# Fitting a helical minibinder to a META domain

A binder for this site on a META domain-containing protein from Cyanophyceae faces mixed chemistry. Proline-rich loops, exposed aromatic rings and strands dotted with glycine offer nonpolar surface, while nearby charges and backbone groups need either water or a hydrogen-bonding partner. The problem is to cover the former without stranding the latter.

Target sequence: MTTTNANLEGHWVLKAGVGPPLLPNTKITAEFKDGKLRGNGGINQYSTIYTSEPLDRTSGKIKIEKITLTKVGGSEEVLAQESEYLQALEQVREYRVTDEGLILSYTCPWRYLGFIRQ

Starting 91-residue minibinder: MSSEYRIFKIFMKNKRYRREFERIFERLARENPEFRELMSKIMRGDLSEKDIQAFGAAQYRIYRKAVKEFMKENGGDFELFEKFFSRRSSQ

Folding the sequences together gives this model.
């Protein structure tokens, strides 16, 4: 019985979890599809490979590989926010997902990235 | 960025100080009824936009308090720590 967690796949917009509140007029996105994760970190496009191991209908383990990133200039503040997001993303180990929301997490310090399905 | 926060980030380059900060954060999170309630909602799968945003805001408030507490307890070490870690790379 091998099942793909279809709820994880799709388009997601980050709403919380990178430390300070998200800067106004920035949008951070993630798309999971066919073992590939890509999106925008606020300025740059990023892409990587992910694997997942469902534990139940709404949660499981996830591993995100080294992220490839375009190199576009932008404000120092937005680039710092992008860097914090991508660093957190590379460290996630678990997910919890529903039709509406996605939480990516690791153990310390109580770091959670929270997304809403687009 | 405040000078205190820049100093905090320098401390976070050191594993022992990171572990100390993590202990402070975990204690404050565990002691916070609002955060505990939001965590419970998240763990039950209540992942509405409202809940996710509230969880993020609560997490950030605890983070700020943890930084203040960490710096109150450890900030006096900065002069020695600065000489060792950051003098050649961040001046």
């Amino acid at each position: 019985m091998t099942t793909t967690n279809a709820n994880l796949e799709g388009h997601w917009v980050l709403k919380a979890g990178v430390g300070p509140p998200l800067l106004p007029n920035t949008k951070i996105t993630a798309e999971f599809k066919d073992g590939k994760l890509r999106g925008n970190g606020g300025i740059n496009q990023y892409s990587t490979i992910y694997t997942s191991e469902p534990l139940d209908r709404t949660s499981g383990k996830i591993k995100i590989e080294k992220i490839t990133l375009t190199k576009v200039g932008g404000s120092e503040e937005v680039l710092a926010q992008e860097s914090e997001y991508l660093q957190a993303l590379e460290q996630v180990r678990e997910y919890r997902v529903t039709d509406e929301g996605l939480i990516l997490s690791y153990t310390c310090p109580w770091r959670y990235l929270g997304f809403i399905r687009q | 960025m405040s000078s205190e926060y820049r100093i905090f980030k320098i401390f976070m380059k050191n594993k022992r100080y990171r572990r100390e900060f993590e202990r402070i954060f975990e204690r404050l999170a565990r002691e916070n009824p609002e955060f505990r309630e939001l965590m419970s909602k998240i763990m039950r799968g209540d992942l509405s936009e409202k809940d996710i945003q509230a969880f993020g805001a609560a997490q950030y408030r605890i983070y700020r308090k943890a930084v203040k507490e960490f710096m109150k307890e450890n900030g006096g070490d900065f002069e020695l720590f600065e000489k060792f870690f950051s003098r050649r790379s961040s001046q």

All structures, and all verdicts on binding, came from computation rather than experiment. Each variant carried swaps in the binder and was compared with the baseline, the best design up to that point.

## F21L + L47I

Binder F21, in helix 2, had no steady contact, while L47, in the loop between helices 3 and 4, lay against target R96, V97, T98 and G101. Per the model, the pair probably impaired recognition.

L21 reached target W110, but I47 only grazed E100. The binder shifted, losing its K9 salt bridge to target E84 and its M39 contact with target Y112. Isoleucine branches closer to the backbone than leucine and may have fitted poorly.

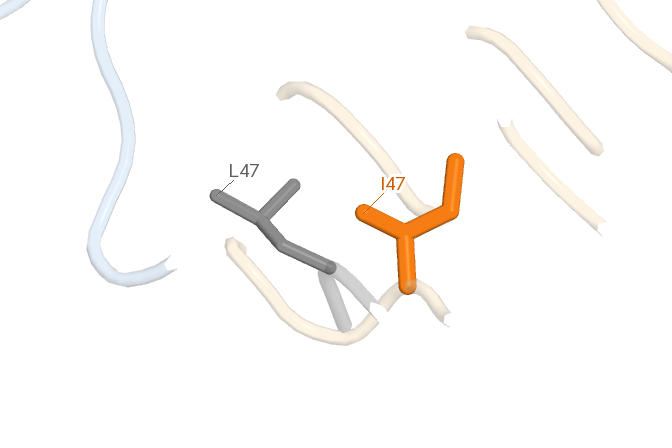
L47I, with the old binder laid onto the new pose, the old side chain gray, the new one orange and no target residue (otherwise blue) near enough to draw. Dashes in these pictures mark polar contacts in a single prediction; a bond that most other predictions lack is treated as absent in the text.

## F25V + Y60M

F25, in helix 2, covered target P109 and W110; Y60, in helix 4, covered target G19, P20 and P21. Once both swaps were introduced, the design became a weaker predicted binder.

V25 kept only W110, and M60 only G19. Aromatic faces pack well against proline rings, so giving up both may have been costly.

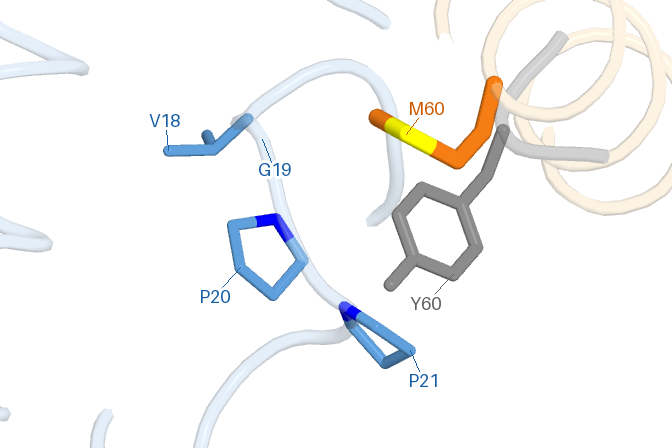
Y60M beside target V18, G19, P20 and P21.

## L47Y + Q59Y + Y60L

L47 and Y60 held the patches described above, while Q59, in helix 4, skimmed target G17 and W110 to Y112. Relative to the baseline, this variant was predicted to bind far worse.

Y47 hydrogen-bonded to the backbone of target R96 and G101, Y59 made little contact, and L60 kept only P21. The new bonds may not have repaid the cost of accommodating a bulky ring.

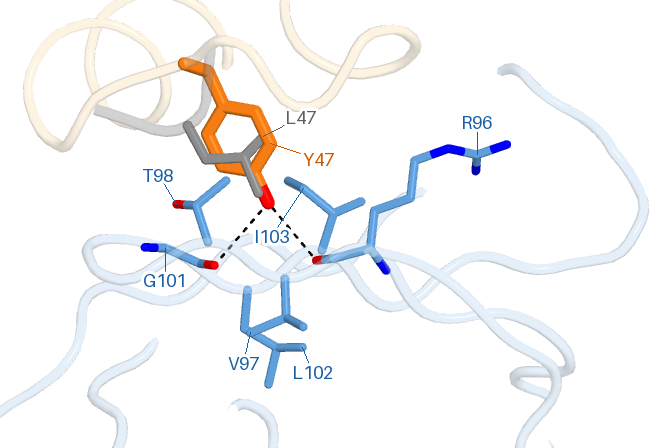
L47Y among target R96, T98, G101 and I103.

## S48G + Y60D

Loop residue S48 brushed target E100 and I116, and Y60 spanned target G19 to P21. With both replaced, the binder's hold was expected to stay about the same.

G48 remained peripheral and D60 touched only P21. Binder Y5 and Y63, however, picked up target P20 and G19, perhaps covering for the missing ring.

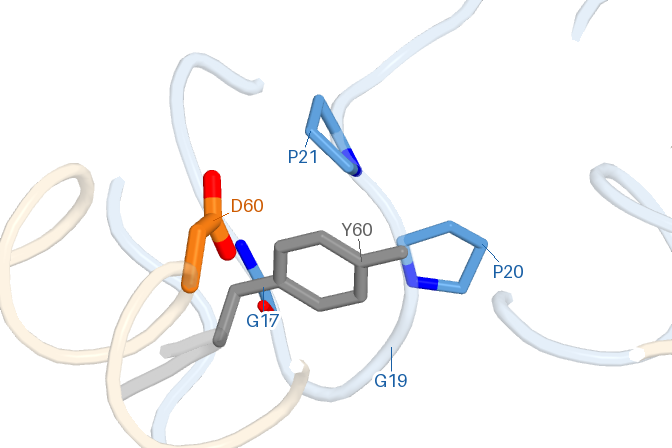
Y60D beside target G19, P20 and P21.

## K9D + S48D + Q59E

K9, in helix 1, paired with target E84, whereas S48 and Q59 made only glancing contacts. Predicted binding after these swaps was reduced.

E59 formed a salt bridge with target R111, but D9 lost steady contact and D48 stayed marginal. Binder I42 left target I103, and binder E49 lost its backbone hydrogen bond to target E100. Placing acids near E84 and E100 may have been unfavorable.

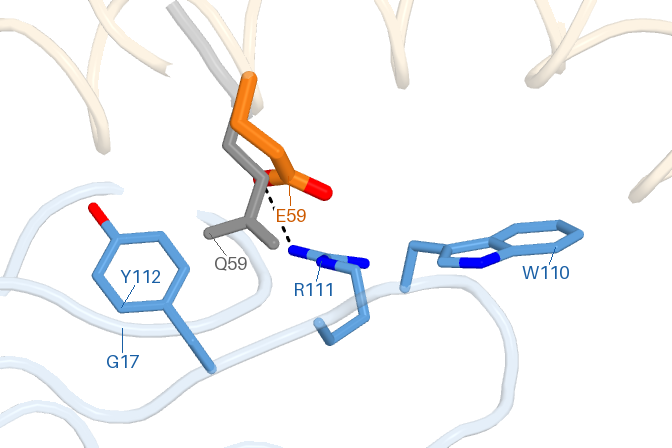
Q59E with target W110, R111 and Y112.

## G56P + Q59N

In helix 4, G56 lay just within reach of target A16, and Q59 skimmed the W110 loop. Computed affinity following these swaps turned out far lower.

P56 packed against A16 and N59 against target Y112, but the E49–E100 bond and Y60's contact with target G19 disappeared. Proline cannot donate a backbone hydrogen bond and may have distorted the helix.

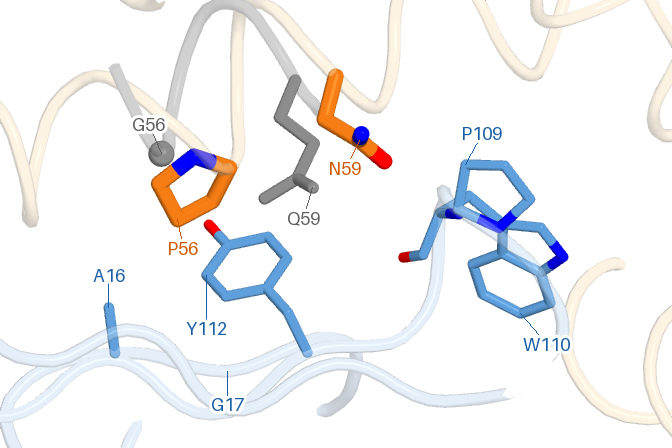
Q59N and G56P near target A16, W110 and Y112, with the old binder laid onto the new pose.

## F35P + L47G + Y60F

F35, in helix 3, had no steady partner; L47 sat by target R96 to G101, and Y60 by target G19 to P21. Per the model, these swaps probably impaired recognition severely.

No reliable pose emerged, so contacts could not be read. A proline within a helix and the removal of leucine's side chain were both plausible causes.

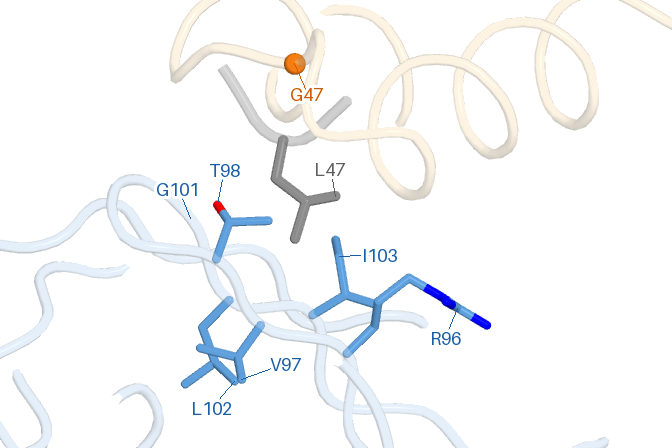
L47G near target R96, T98 and G101, with the variant laid onto the earlier design's pose.

## F25I + I52V

F25 covered target P109 and W110, and I52, in helix 4, rested on target I103 and G114. Once both were swapped, the modelled binder became weaker.

I25 retained only W110, while V52 traded I103 for I116. The smaller side chains may have filled their patches less completely.

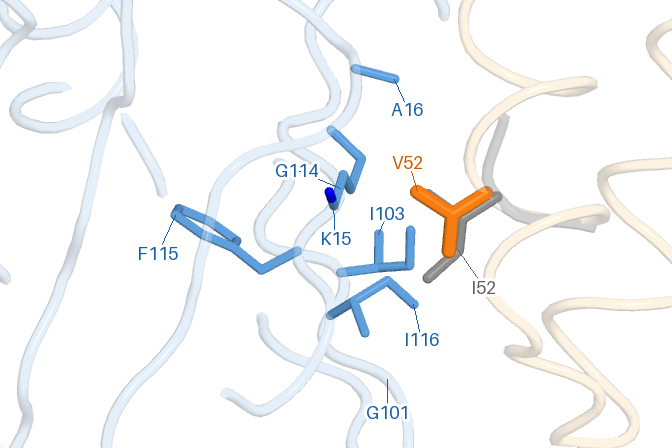
I52V against target I103, G114 and I116.

## E22Q + L47A

E22, in helix 2, leaned on target C108 and P109, and L47 on the stretch around target T98. Relative to the baseline, predicted binding was worse.

Q22 moved to target W110, and A47 lost steady contact. The binder shifted, gaining contacts with target C108, P109 and Y112 but losing links to E84, I103 and R96. Alanine was probably too short to anchor the loop.

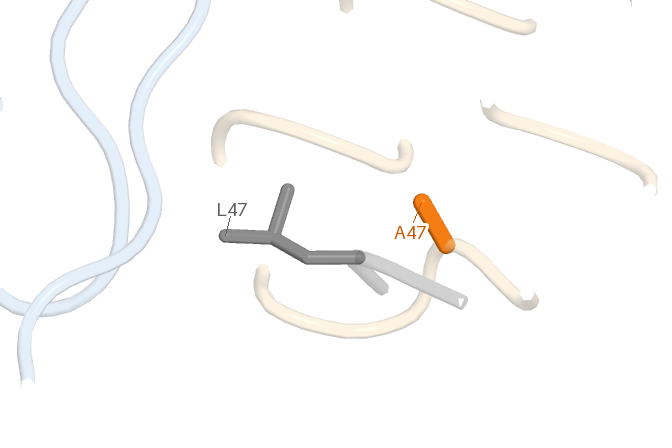
L47A, with the old binder laid onto the new pose and no target residue near enough to draw.

## M39V + Q59N

M39, in helix 3, touched target Y112, which Q59 only grazed. With both swaps present, the predicted hold was essentially unchanged.

V39 lost steady contact and binder I42 left target I103, but N59 packed against Y112, possibly compensating. This tolerance of Q59N pointed to G56P as the likelier problem in their earlier pairing.

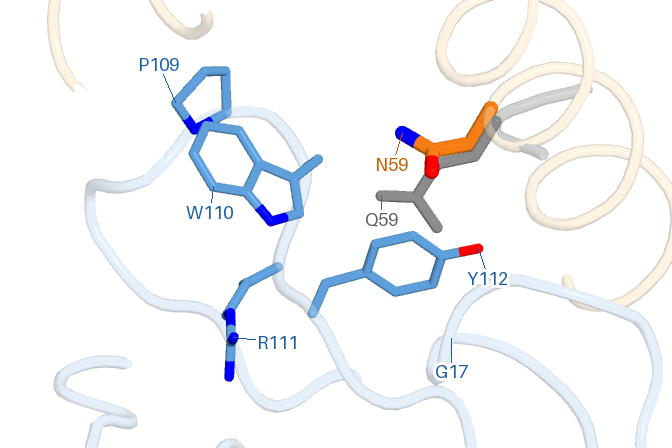
Q59N beside target W110, R111 and Y112.

## F25L + E26V + Y60R

F25 and Y60 each covered a target proline patch, while E26, in helix 2, had no steady partner. Computed binding after the three swaps stayed about level.

L25 kept target W110, and V26 reached both P109 and W110. R60 kept target P21, while binder Y63 took over G19 and P20. Neighbors apparently filled in for both rings, although the K9–E84 bridge was lost.

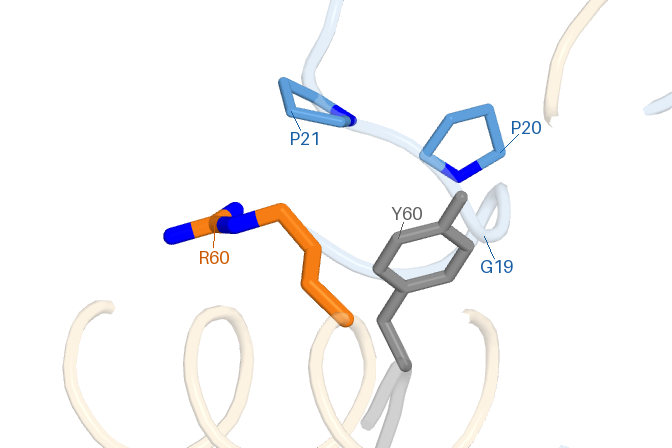
Y60R beside target G19, P20 and P21.

## L47I + G56L

L47 nestled against target R96, V97, T98 and G101, and G56 lay near target A16. Predicted affinity following these swaps turned out much lower.

I47 kept only T98. L56 packed against target A16 and G114, while binder I52 moved from G114 to G101. L47I had also appeared in a milder decline, so crowding at position 56 may have added to the damage.

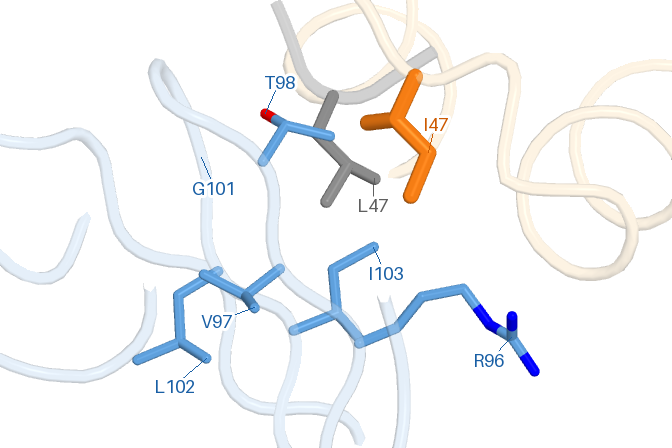
L47I among target R96, V97, T98 and G101.

## F55Y + Q59R

F55, in helix 4, rested on target Y112, with Q59 loosely alongside. Per the model, the pair probably weakened recognition.

Y55 kept Y112, and R59 packed there too while hydrogen-bonding to the target's W110 backbone. Binder M39 lost Y112, but the contacts offered no clear explanation for the decline.

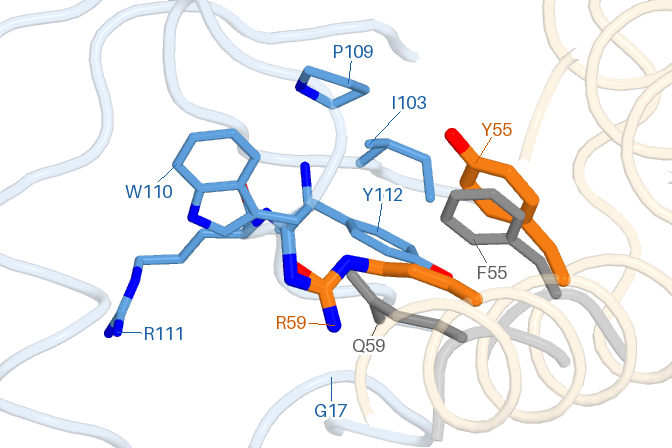
Q59R and F55Y around target W110 and Y112.

## I42L + K50E + A58V

I42, in helix 3, touched target I103; K50 and A58, in helix 4, had no steady partners. Once these swaps were made, the binder was expected to be weaker.

L42 kept I103 and added target R96, while E50 and V58 stayed off the interface. Binder F55 and Q59 gained interactions with target Y112, but M39 left it, and M43 lost its backbone hydrogen bond to R96. Helix 3 may have sat less well.

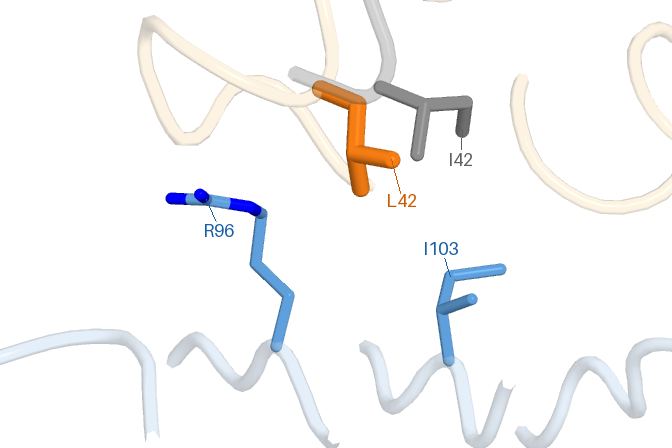
I42L with target R96 and I103.

## M39F + I52M + Y60L

M39 touched target Y112, I52 touched target I103 and G114, and Y60 covered target G19 to P21. Relative to the baseline, the variant was computed to bind worse.

F39 lost steady contact, M52 added I116, and L60 kept only P21. Binder Y5 gained hydrogen bonds to target P21 and Q81, but the K9–E84 and E49–E100 links vanished. The losses apparently outweighed the gains.

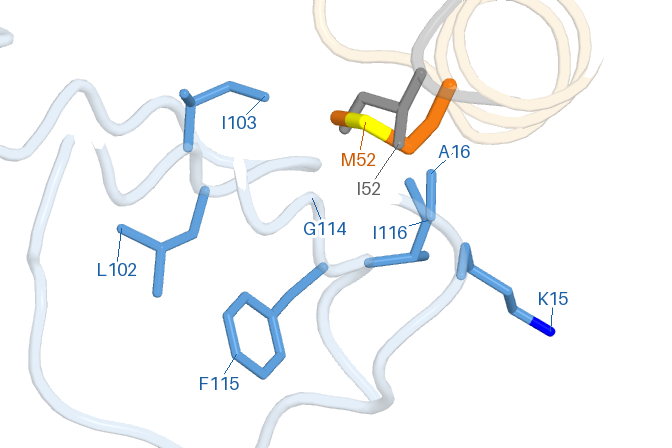
I52M against target I103, G114 and I116.

## E22I + E26A + L47T

E22 contacted target C108 and P109, E26 had no steady partner, and L47 occupied its patch by target T98. With these swaps present, the hold was predicted to loosen.

I22 touched C108 and W110, and A26 stayed unengaged. T47 hydrogen-bonded to T98 and touched G101 but no longer covered R96 and V97, suggesting that a polar bond could not replace leucine's packing.

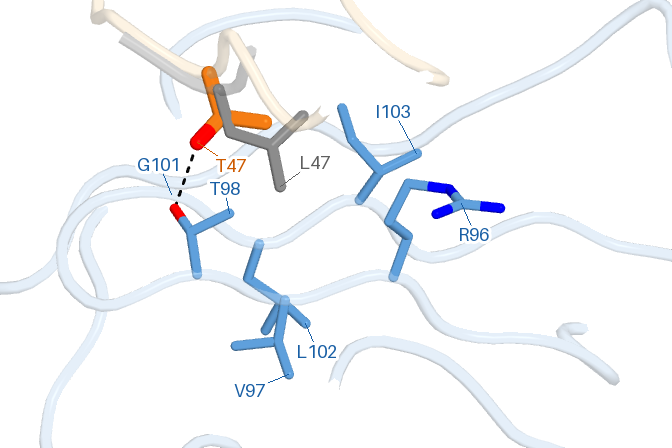
L47T near target R96, T98 and G101.

## K9V + M39V

K9 formed its salt bridge with target E84, and M39 rested on target Y112. Predicted binding after these swaps improved, and the variant became the baseline.

V9 packed against target E76, and V39 kept Y112. Binder Y5 settled onto target P20 and L23 and hydrogen-bonded to the P21 backbone. A compact nonpolar residue may have let helix 1 sit more snugly. M39V had earlier appeared in a neutral pair, hinting at K9V, but neither swap was tested alone.

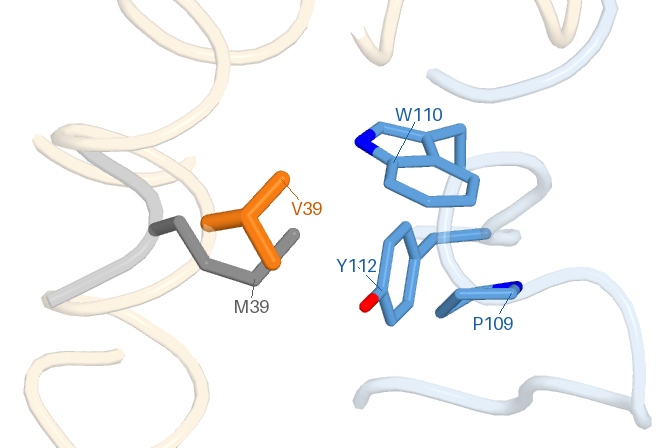
M39V near target P109, W110 and Y112.

## R18K + F25L + E26D

In the new baseline's helix 2, R18 paired with target E84 and hydrogen-bonded to Q87, F25 touched target W110, and E26 touched C108 and W110. Computed affinity following these swaps turned out higher, and they were carried forward.

K18 kept the E84 bridge, L25 kept W110, and D26 moved to target P109, joined by binder A29 and R30. Smaller side chains may have let the helix settle against that loop. The contacts only partly explained the gain, since binder E22 lost a salt bridge to target R111 and approached the like-charged E84, and the E49–E100 bond was lost.

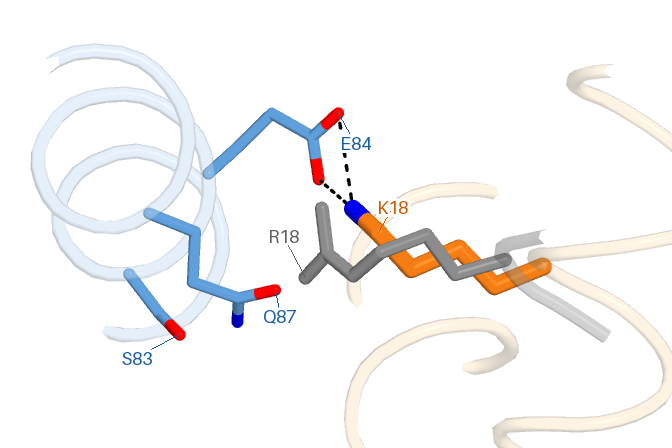
R18K beside target S83, E84 and Q87.

## What this target wants from a binder

The best design carried K9V + R18K + F25L + E26D + M39V. It was predicted to bind far better than the start, with a confidently modelled interface.

Final sequence: MSSEYRIFVIFMKNKRYKREFERILDRLARENPEFRELVSKIMRGDLSEKDIQAFGAAQYRIYRKAVKEFMKENGGDFELFEKFFSRRSSQ

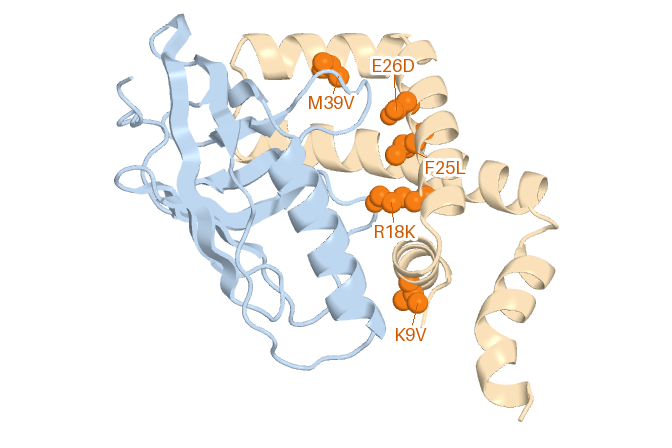
The whole final complex, with the target pale blue, the binder pale orange and the side chains that differ from the start as orange spheres.

The predictions favored broad nonpolar coverage with well-placed polar links. In helix 1, binder Y5, F8, V9 and M12 covered the target's P20 loop and neighboring helix, while K13 paired with target E76 and K18, in helix 2, with E84. Binder L25, A29, F35, I62 and Y63 surrounded target W110, and Q59 hydrogen-bonded to the backbone there. Binder V39, M43 and F55 packed against target Y112, with I42 and I52 resting on the target's strands.

The models favored keeping leucine at binder position 47, since every variant replacing it fared worse, though always alongside other swaps. They also favored glycine at 56 and isoleucine at 52. Positions 25 and 60 could give up their rings when neighbors covered the target's prolines. The predictions argued against prolines within helices, an acid at position 9, and trading snug packing for an extra hydrogen bond.